Student: The target is Immunity protein 22 from Pseudomonadales, possibly one domain of it.

Target sequence: MPHPRQETLNHPDALDCTVYRPDEQDPDAEEQDLGDAKVLITGAFETPLDWDAHQREDYFGEEDPTHFVTAHIECLAKPATKAFFMAESGDYVAVQASLDEVVMYYVYDHEETDHGRHYVLIRDDEEL

Starting nanobody: EVQLVESGGGLVQAGGSLRLSCVASGIIAEDSWLAWYRQPPGNERDWVATIHLGDTEYADSVKGRFTVSRDNAKNTLYLQMNSLEPEDTATYYCWDYYHNIWGQGTLVTVSS

Folding the sequences together gives this model.
Amino acid sequence: MPHPRQETLNHPDALDCTVYRPDEQDPDAEEQDLGDAKVLITGAFETPLDWDAHQREDYFGEEDPTHFVTAHIECLAKPATKAFFMAESGDYVAVQASLDEVVMYYVYDHEETDHGRHYVLIRDDEEL
Amino acid sequence: EVQLVESGGGLVQAGGSLRLSCVASGIIAEDSWLAWYRQPPGNERDWVATIHLGDTEYADSVKGRFTVSRDNAKNTLYLQMNSLEPEDTATYYCWDYYHNIWGQGTLVTVSS
């Protein structure tokens, strides 16, 4: 079975990004630059089939559901080293969408699976 | 759900040896990164050693003294610790990158 980390790092559609973590104790503090990573956006987020309408409404809140995507994120540092990190809910992901364009995403949710951590990201709809 | 349980900690004199085990209660991917960390009393958790598909890496402070190994048939990660020093005193934790899970830890105390 292909290793989930290497699959993401080497995927031709993976994009360069930088992950930032807000200070929960001081929202006015600058976000911590955790480091560089690869992000692979895998598609639009689809709610689980066994959710009812209330569960879907609670999950999305006031956010536009069409801005939610699924992704894999793997930092460039090797696992179990000082520089290694895993993105978490509340982090920001600055994605280098092209040479001249950075698209911001917010890490909304994540789930540990037998095939690594899967993320739900919200595309920031504020203009660049 | 996969759980990790460390064992083998205890009190040992400086210069002595100890072997830690970390047994997984479920399937751990053969190609995951497995690692040992340690948390000295009153300090942050520090990386010790990593194994991935037979490739090993070690923190500078333990190189040549510690050996990490894995037995896939027994679903077990090992840490052989030789030439122990009082500075090796810590709670030792194992970690599976693929599931992002930690064990509960096993205490190692090295007396002078």

Tutor: Every structure and outcome here is computed by a prediction model, with no measurement of binding behind it.

Student: Numbering each chain sequentially, the first round changes the binder's CDR3 loop: Y to D at position 97 and Y to H at position 98. What happens?

Tutor: The pair comes out behind in the prediction. Neither this variant nor the starting design is placed reliably on the target, so contacts cannot explain why. The starting design remains the current lead.

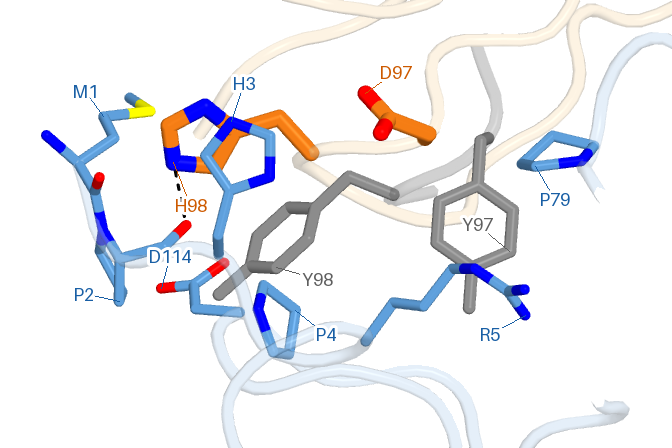
Y to D at position 97 and Y to H at position 98, with old side chains gray, new ones orange, and target residues including H3, R5, P79 and D114 blue. In every panel, a dashed line is a polar contact in that particular model; the discussion ignores those that don't recur across predictions.

Student: What about D to E at position 31 with A to T at position 35, both in CDR1?

Tutor: Together they are expected to hurt. Both side chains grow, but the binding arrangement is still uncertain, and neither edit can be singled out.

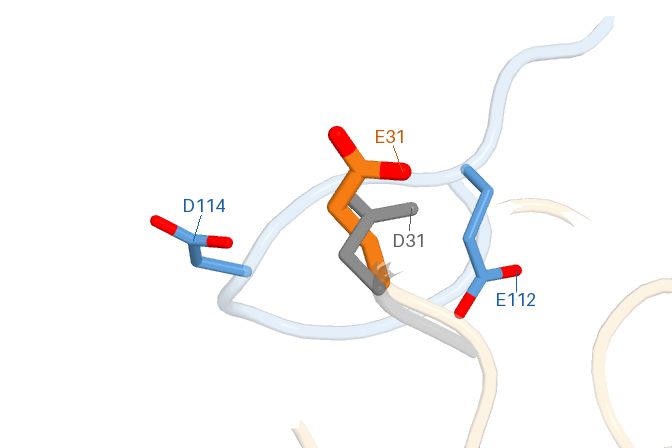
D to E at position 31, with target E112 and D114 and the old binder overlaid on the new pose.

Student: And T to D at position 50, in CDR2?

Tutor: That design is less likely to bind, by the model. A neutral side chain becomes acidic, though without a dependable pose there is no telling what the charge meets.

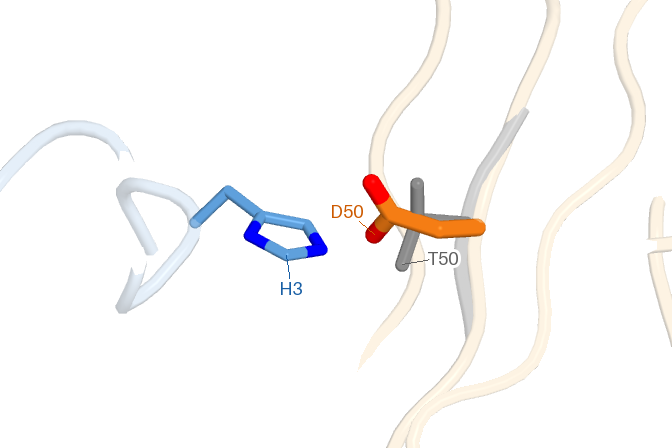
T to D at position 50, with target H3 and the old binder overlaid on the new pose.

Student: How does H to Y at position 99, in CDR3, fare?

Tutor: It is predicted to be tolerated, with no clear gain. The larger ring leaves the placement unresolved, and the current lead stays as it is.

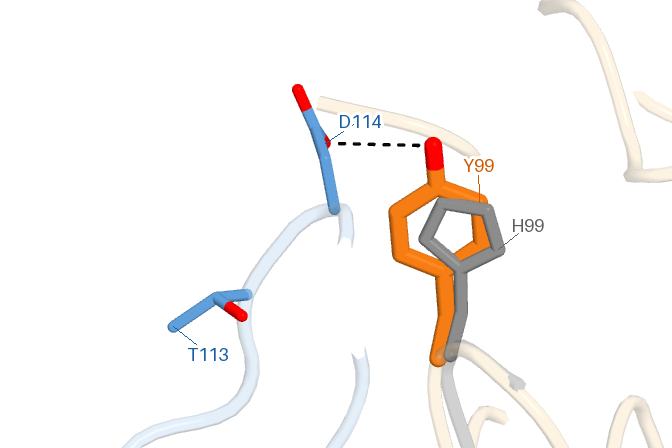
H to Y at position 99, with target T113 and D114.

Student: What does Y to T at position 97 do?

Tutor: It is predicted to be damaging. Both D and T remove the aromatic ring here, and both rounds lose ground. That hints that the ring matters, but no trustworthy contacts back this up.

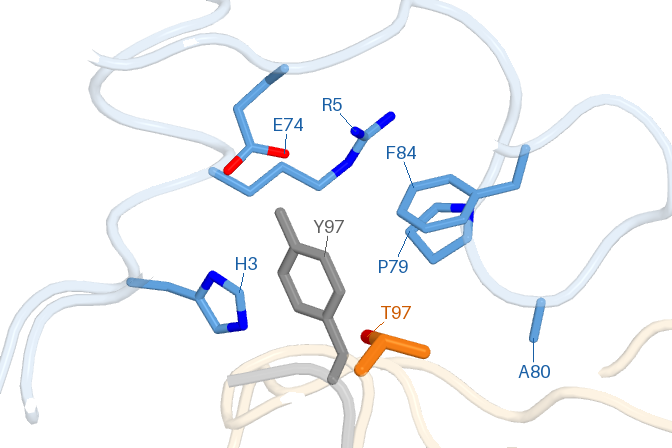
Y to T at position 97, with target H3, R5, E74, P79 and F84.

Student: Suppose the round combines A to S at position 35 with Y to M at position 98?

Tutor: The result is expected to be a weaker binder. CDR1 gains a hydroxyl while CDR3 trades a ring for a flexible chain. With the pose still unsettled, the cause is unknown.

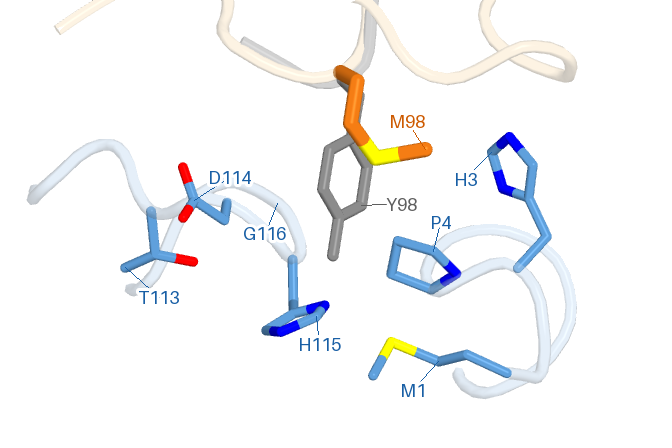
Y to M at position 98, with target residues including H3, P4, D114 and H115.

Student: What comes of T to P at position 50?

Tutor: It comes out far ahead in the prediction and becomes the current lead. The nanobody now takes a definite position, with its P50 resting against target A80. Proline is compact and nonpolar, a reasonable partner for alanine's methyl group, and it restricts the backbone. Either property might explain its advantage over polar threonine and charged aspartate.

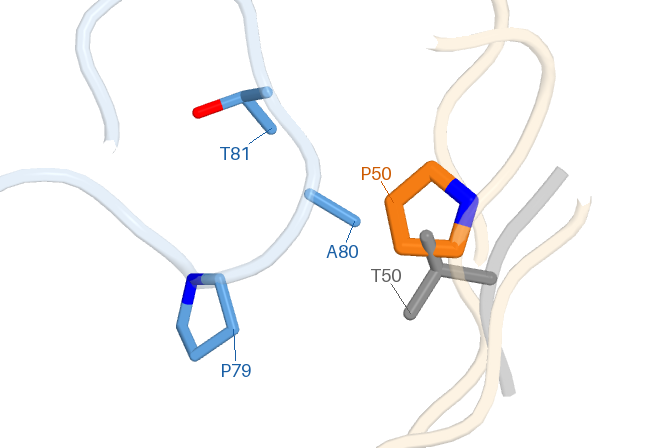
T to P at position 50, with target P79, A80 and T81.

Student: With P50 carried forward, what about W to I at position 33, in CDR1?

Tutor: This edit is expected to hurt, so W33 stays. Tryptophan lies against target K78 and P79, whereas the smaller isoleucine reaches only P79. CDR3 changes too: binder H99 gains a hydrogen bond to target D114, but binder Y98 loses its bond to the D114 backbone, and binder N100 its bond to target E112. The large ring may help seat the wider interface.

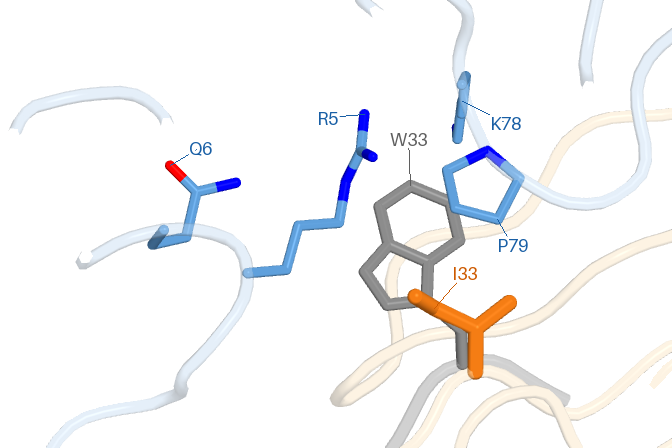
W to I at position 33, with target R5, Q6, K78 and P79.

Student: And Y to T at position 98?

Tutor: That is predicted to be advantageous, and T98 joins P50 in the current lead. The tyrosine touches target H3, P4 and D114 and hydrogen-bonds to the D114 backbone. Threonine exchanges all that for a hydrogen bond to H3. A short side chain with a well-placed hydroxyl seems to suit this spot better than a broad ring, despite covering less of the target.

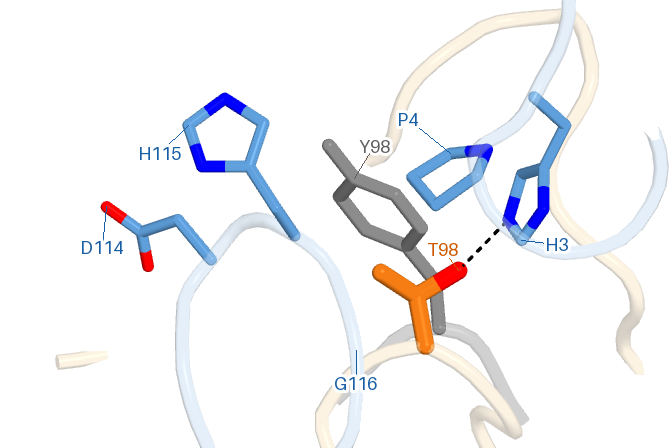
Y to T at position 98, with target H3, P4, D114, H115 and G116.

Student: Further along CDR3, how does N to F at position 100 turn out?

Tutor: The design is much less likely to bind, by the model. Asparagine sits against target M86 and E112 and hydrogen-bonds to E112. Phenylalanine keeps those neighbors and reaches target G116 and R117, but cannot make that bond.

Elsewhere, binder W33 and T98 gain contact with target K78 and H3, respectively. However, binder D31 loses a hydrogen bond to the H3 backbone, binder E57 its salt bridge with K78, and binder Y97 its packing against target E74. Fitting the ring in appears to cost polar pairings across the interface.

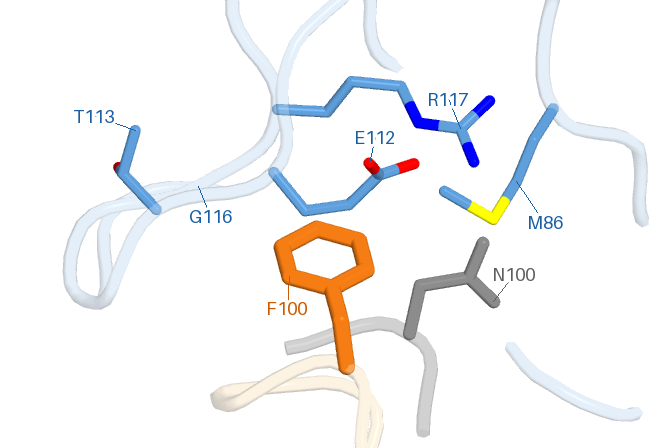
N to F at position 100, with target M86, E112, G116 and R117.

Student: What about N to G at position 100?

Tutor: It also falls far behind in the prediction. Glycine has no side chain and keeps no consistent hold on the target, although binder T98 gains packing against target H3. Since both the larger and the smaller replacement lose the hydrogen bond to target E112, that bond is probably important. N100 stays.

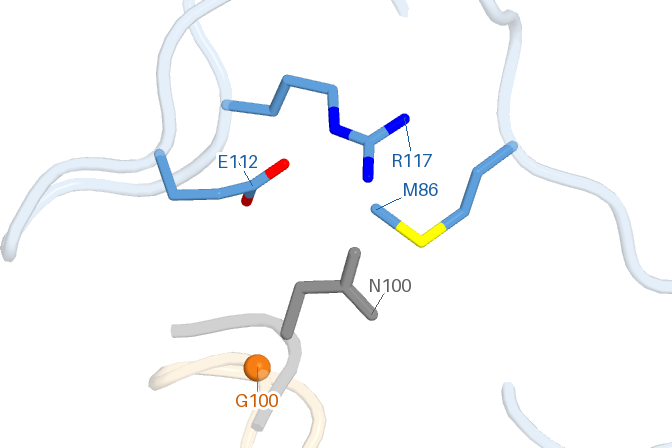
N to G at position 100, with target M86, E112 and R117.

Student: This round pairs S to T at position 32, in CDR1, with H to K at position 99. What is the outcome?

Tutor: The design is expected to be a stronger binder, and both edits enter the current lead. Position 32 only grazes target H3 with either residue. At position 99, histidine's simple contact with target D114 becomes a salt bridge, as lysine offers a positive charge to the acid. Binder T98 also settles against target H3 and H115, while binder Y97 loses packing against target E74. The salt bridge is a plausible explanation, but neither edit appears alone, so the credit belongs to the pair.

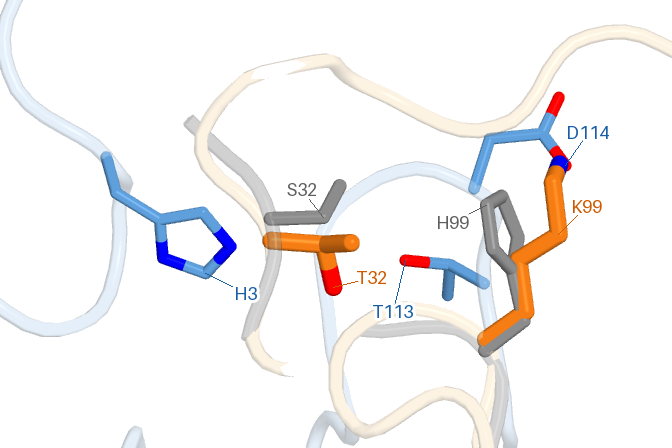
S to T at position 32 and H to K at position 99, with target H3, T113 and D114.

Student: What happens with P to V at position 50 and Y to L at position 97?

Tutor: The combination is predicted to be severely damaging. In the current lead, P50 meets target A80, while Y97 nestles among target H3, R5, P79 and F84 and hydrogen-bonds to E74. After the edits, the model finds no reliable placement. Valine lacks proline's backbone constraint, and leucine lacks tyrosine's ring and hydroxyl. Either loss, or both, could be responsible.

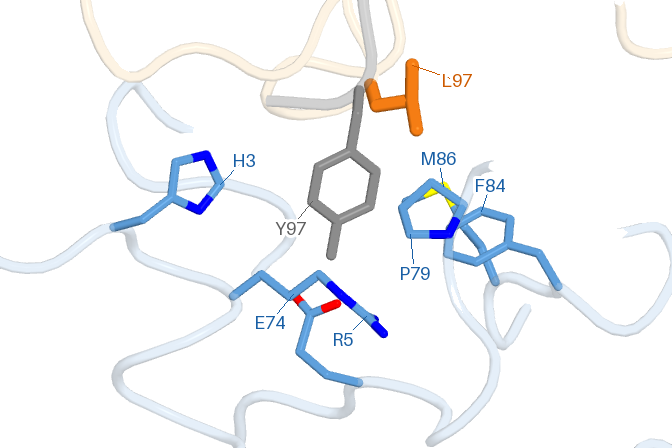
Y to L at position 97, with target H3, R5, E74, P79 and F84.

Student: And T to V at position 98?

Tutor: That is expected to hurt a great deal. In the current lead, T98 hydrogen-bonds to target H3, touches H3 and H115, and forms a backbone-to-backbone hydrogen bond with target G116. Valine retains only packing against H3. It has nearly threonine's shape, with a methyl replacing the hydroxyl, which suggests that the hydroxyl helps hold this stretch of loop in place.

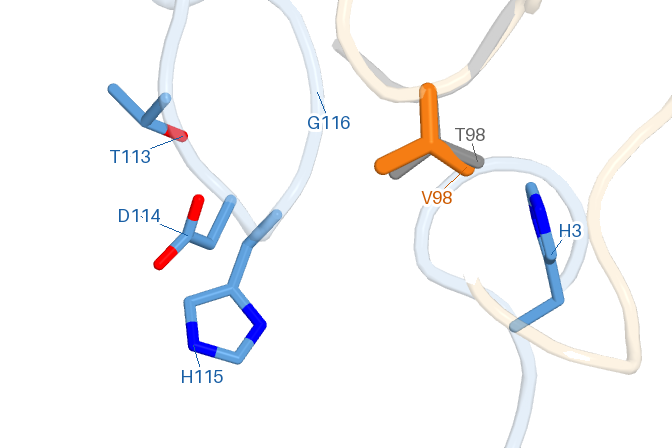
T to V at position 98, with target H3, D114, H115 and G116.

Student: How does W to F at position 33 fare?

Tutor: It is expected to give a much weaker binder. W33 now spans target H3, R5, Q6 and P79. Phenylalanine merely brushes H3, and binder T98 loses its own packing against that histidine. Being aromatic is apparently not enough without the reach of tryptophan's fused rings.

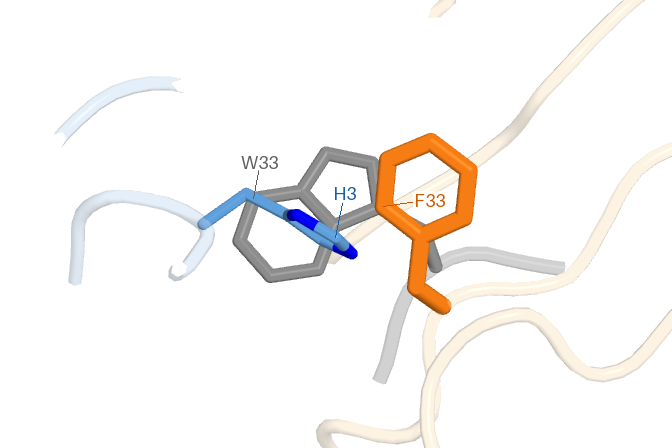
W to F at position 33, with target H3 and the old binder overlaid on the new pose.

Student: What does W to I at position 33 do when made on the current lead?

Tutor: This time it comes out far behind in the prediction. Isoleucine again touches only target P79, giving up H3, R5 and Q6. The penalty exceeds the earlier one, perhaps because tryptophan has a broader role in this version of the interface.

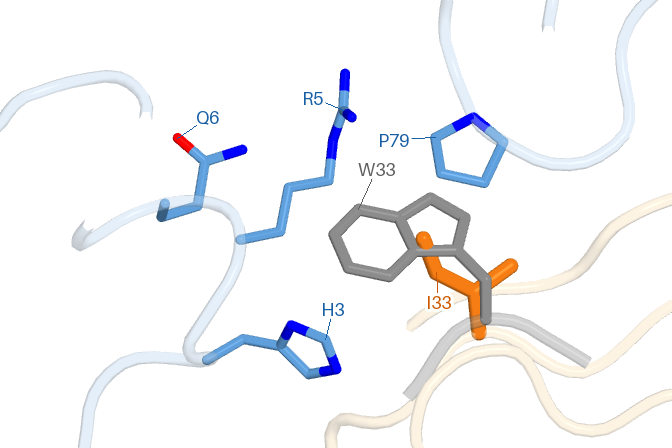
W to I at position 33, with target H3, R5, Q6 and P79.

Student: And W to N at position 33?

Tutor: By the model, binding becomes far less likely. The nanobody no longer has a well-defined position on the target. A small polar amide presumably cannot replace the broad surface that tryptophan lays across target H3, R5, Q6 and P79.

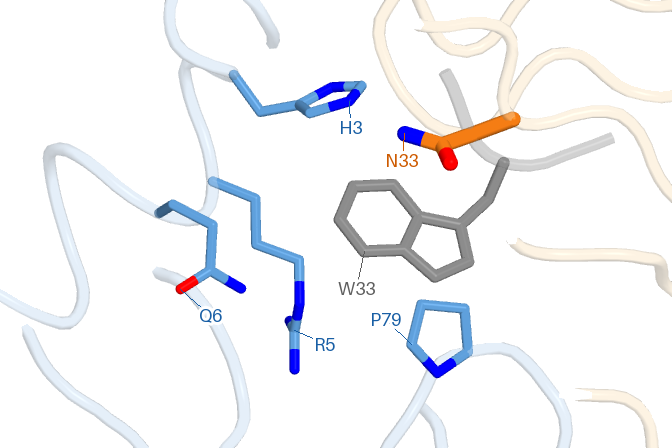
W to N at position 33, with target H3, R5, Q6 and P79.

Student: What about D to E at position 31 on its own?

Tutor: It comes out about level in the prediction, and the current lead keeps D31. Either acid rests against target H3, so this position seems to accept the extra length without profiting from it.

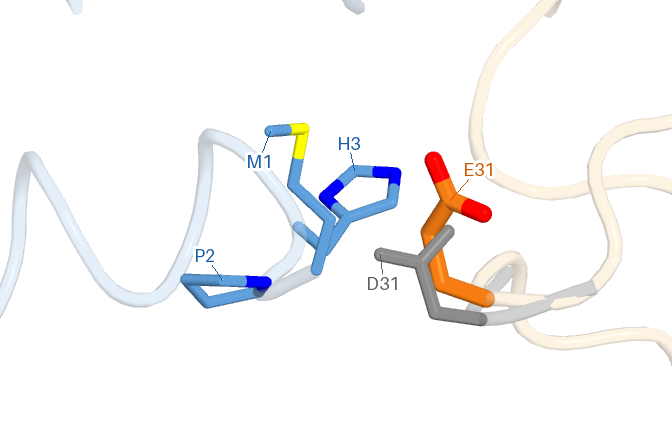
D to E at position 31, with target M1, P2 and H3.

Student: What comes of W to H at position 33?

Tutor: It is predicted to be highly damaging. Tryptophan's contacts with target H3, R5, Q6 and P79 give way to an uncertain pose. Histidine also has a nitrogen-containing ring, but a much smaller one, which again points to size and shape as the likely requirement.

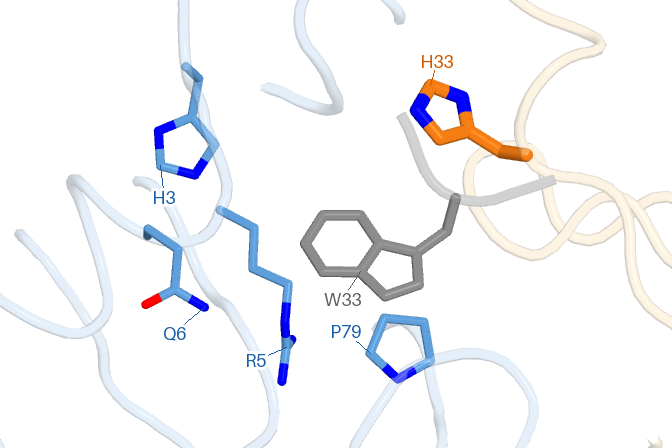
W to H at position 33, with target H3, R5, Q6 and P79.

Student: Which design is best overall?

Tutor: It is the current lead, carrying S to T at position 32, T to P at position 50, Y to T at position 98 and H to K at position 99. It comes out far ahead of the start in the prediction, with a confidently modelled interface.

Final sequence: EVQLVESGGGLVQAGGSLRLSCVASGIIAEDTWLAWYRQPPGNERDWVAPIHLGDTEYADSVKGRFTVSRDNAKNTLYLQMNSLEPEDTATYYCWDYTKNIWGQGTLVTVSS

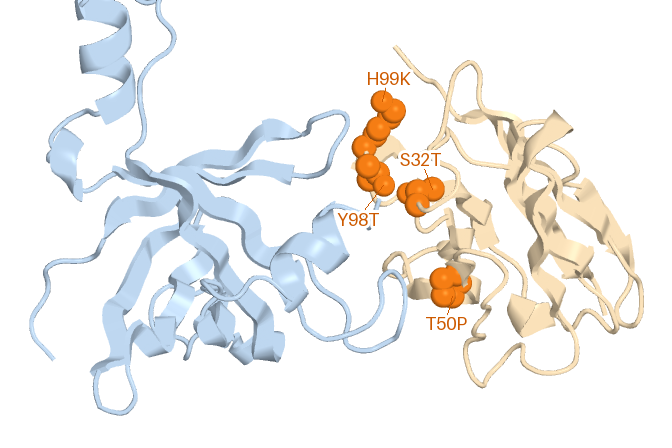
The whole final complex, with the target pale blue, the binder pale orange and side chains that differ from the start as orange spheres.

Student: So what does this target want from a binder?

Tutor: The predictions favor nonpolar and aromatic cover around target P79, A80 and F84. Proline at binder position 50, against A80, brings the largest gain. Binder Y37 and W47 in the framework and W95 in CDR3 also meet A80, though no edit tests them. Position 33 favors tryptophan's broad rings across target H3, R5, Q6 and P79. Position 97 appears to suit tyrosine, which combines packing with a hydrogen bond to target E74, although that evidence comes from paired edits or uncertain poses.

Along the rest of CDR3, the predictions favor specific polar partners: threonine at 98 for target H3, asparagine at 100 for target E112, and probably lysine at 99 for target D114, whose benefit is seen only alongside binder T32. Position 31 accepts either acid.

They disfavor shrinking binder W33, removing the hydroxyl of T98, putting phenylalanine or glycine in place of N100, and giving up P50 and Y97 together. Touching more of the target is not expected to help if it costs the polar pairings these residues hold in place.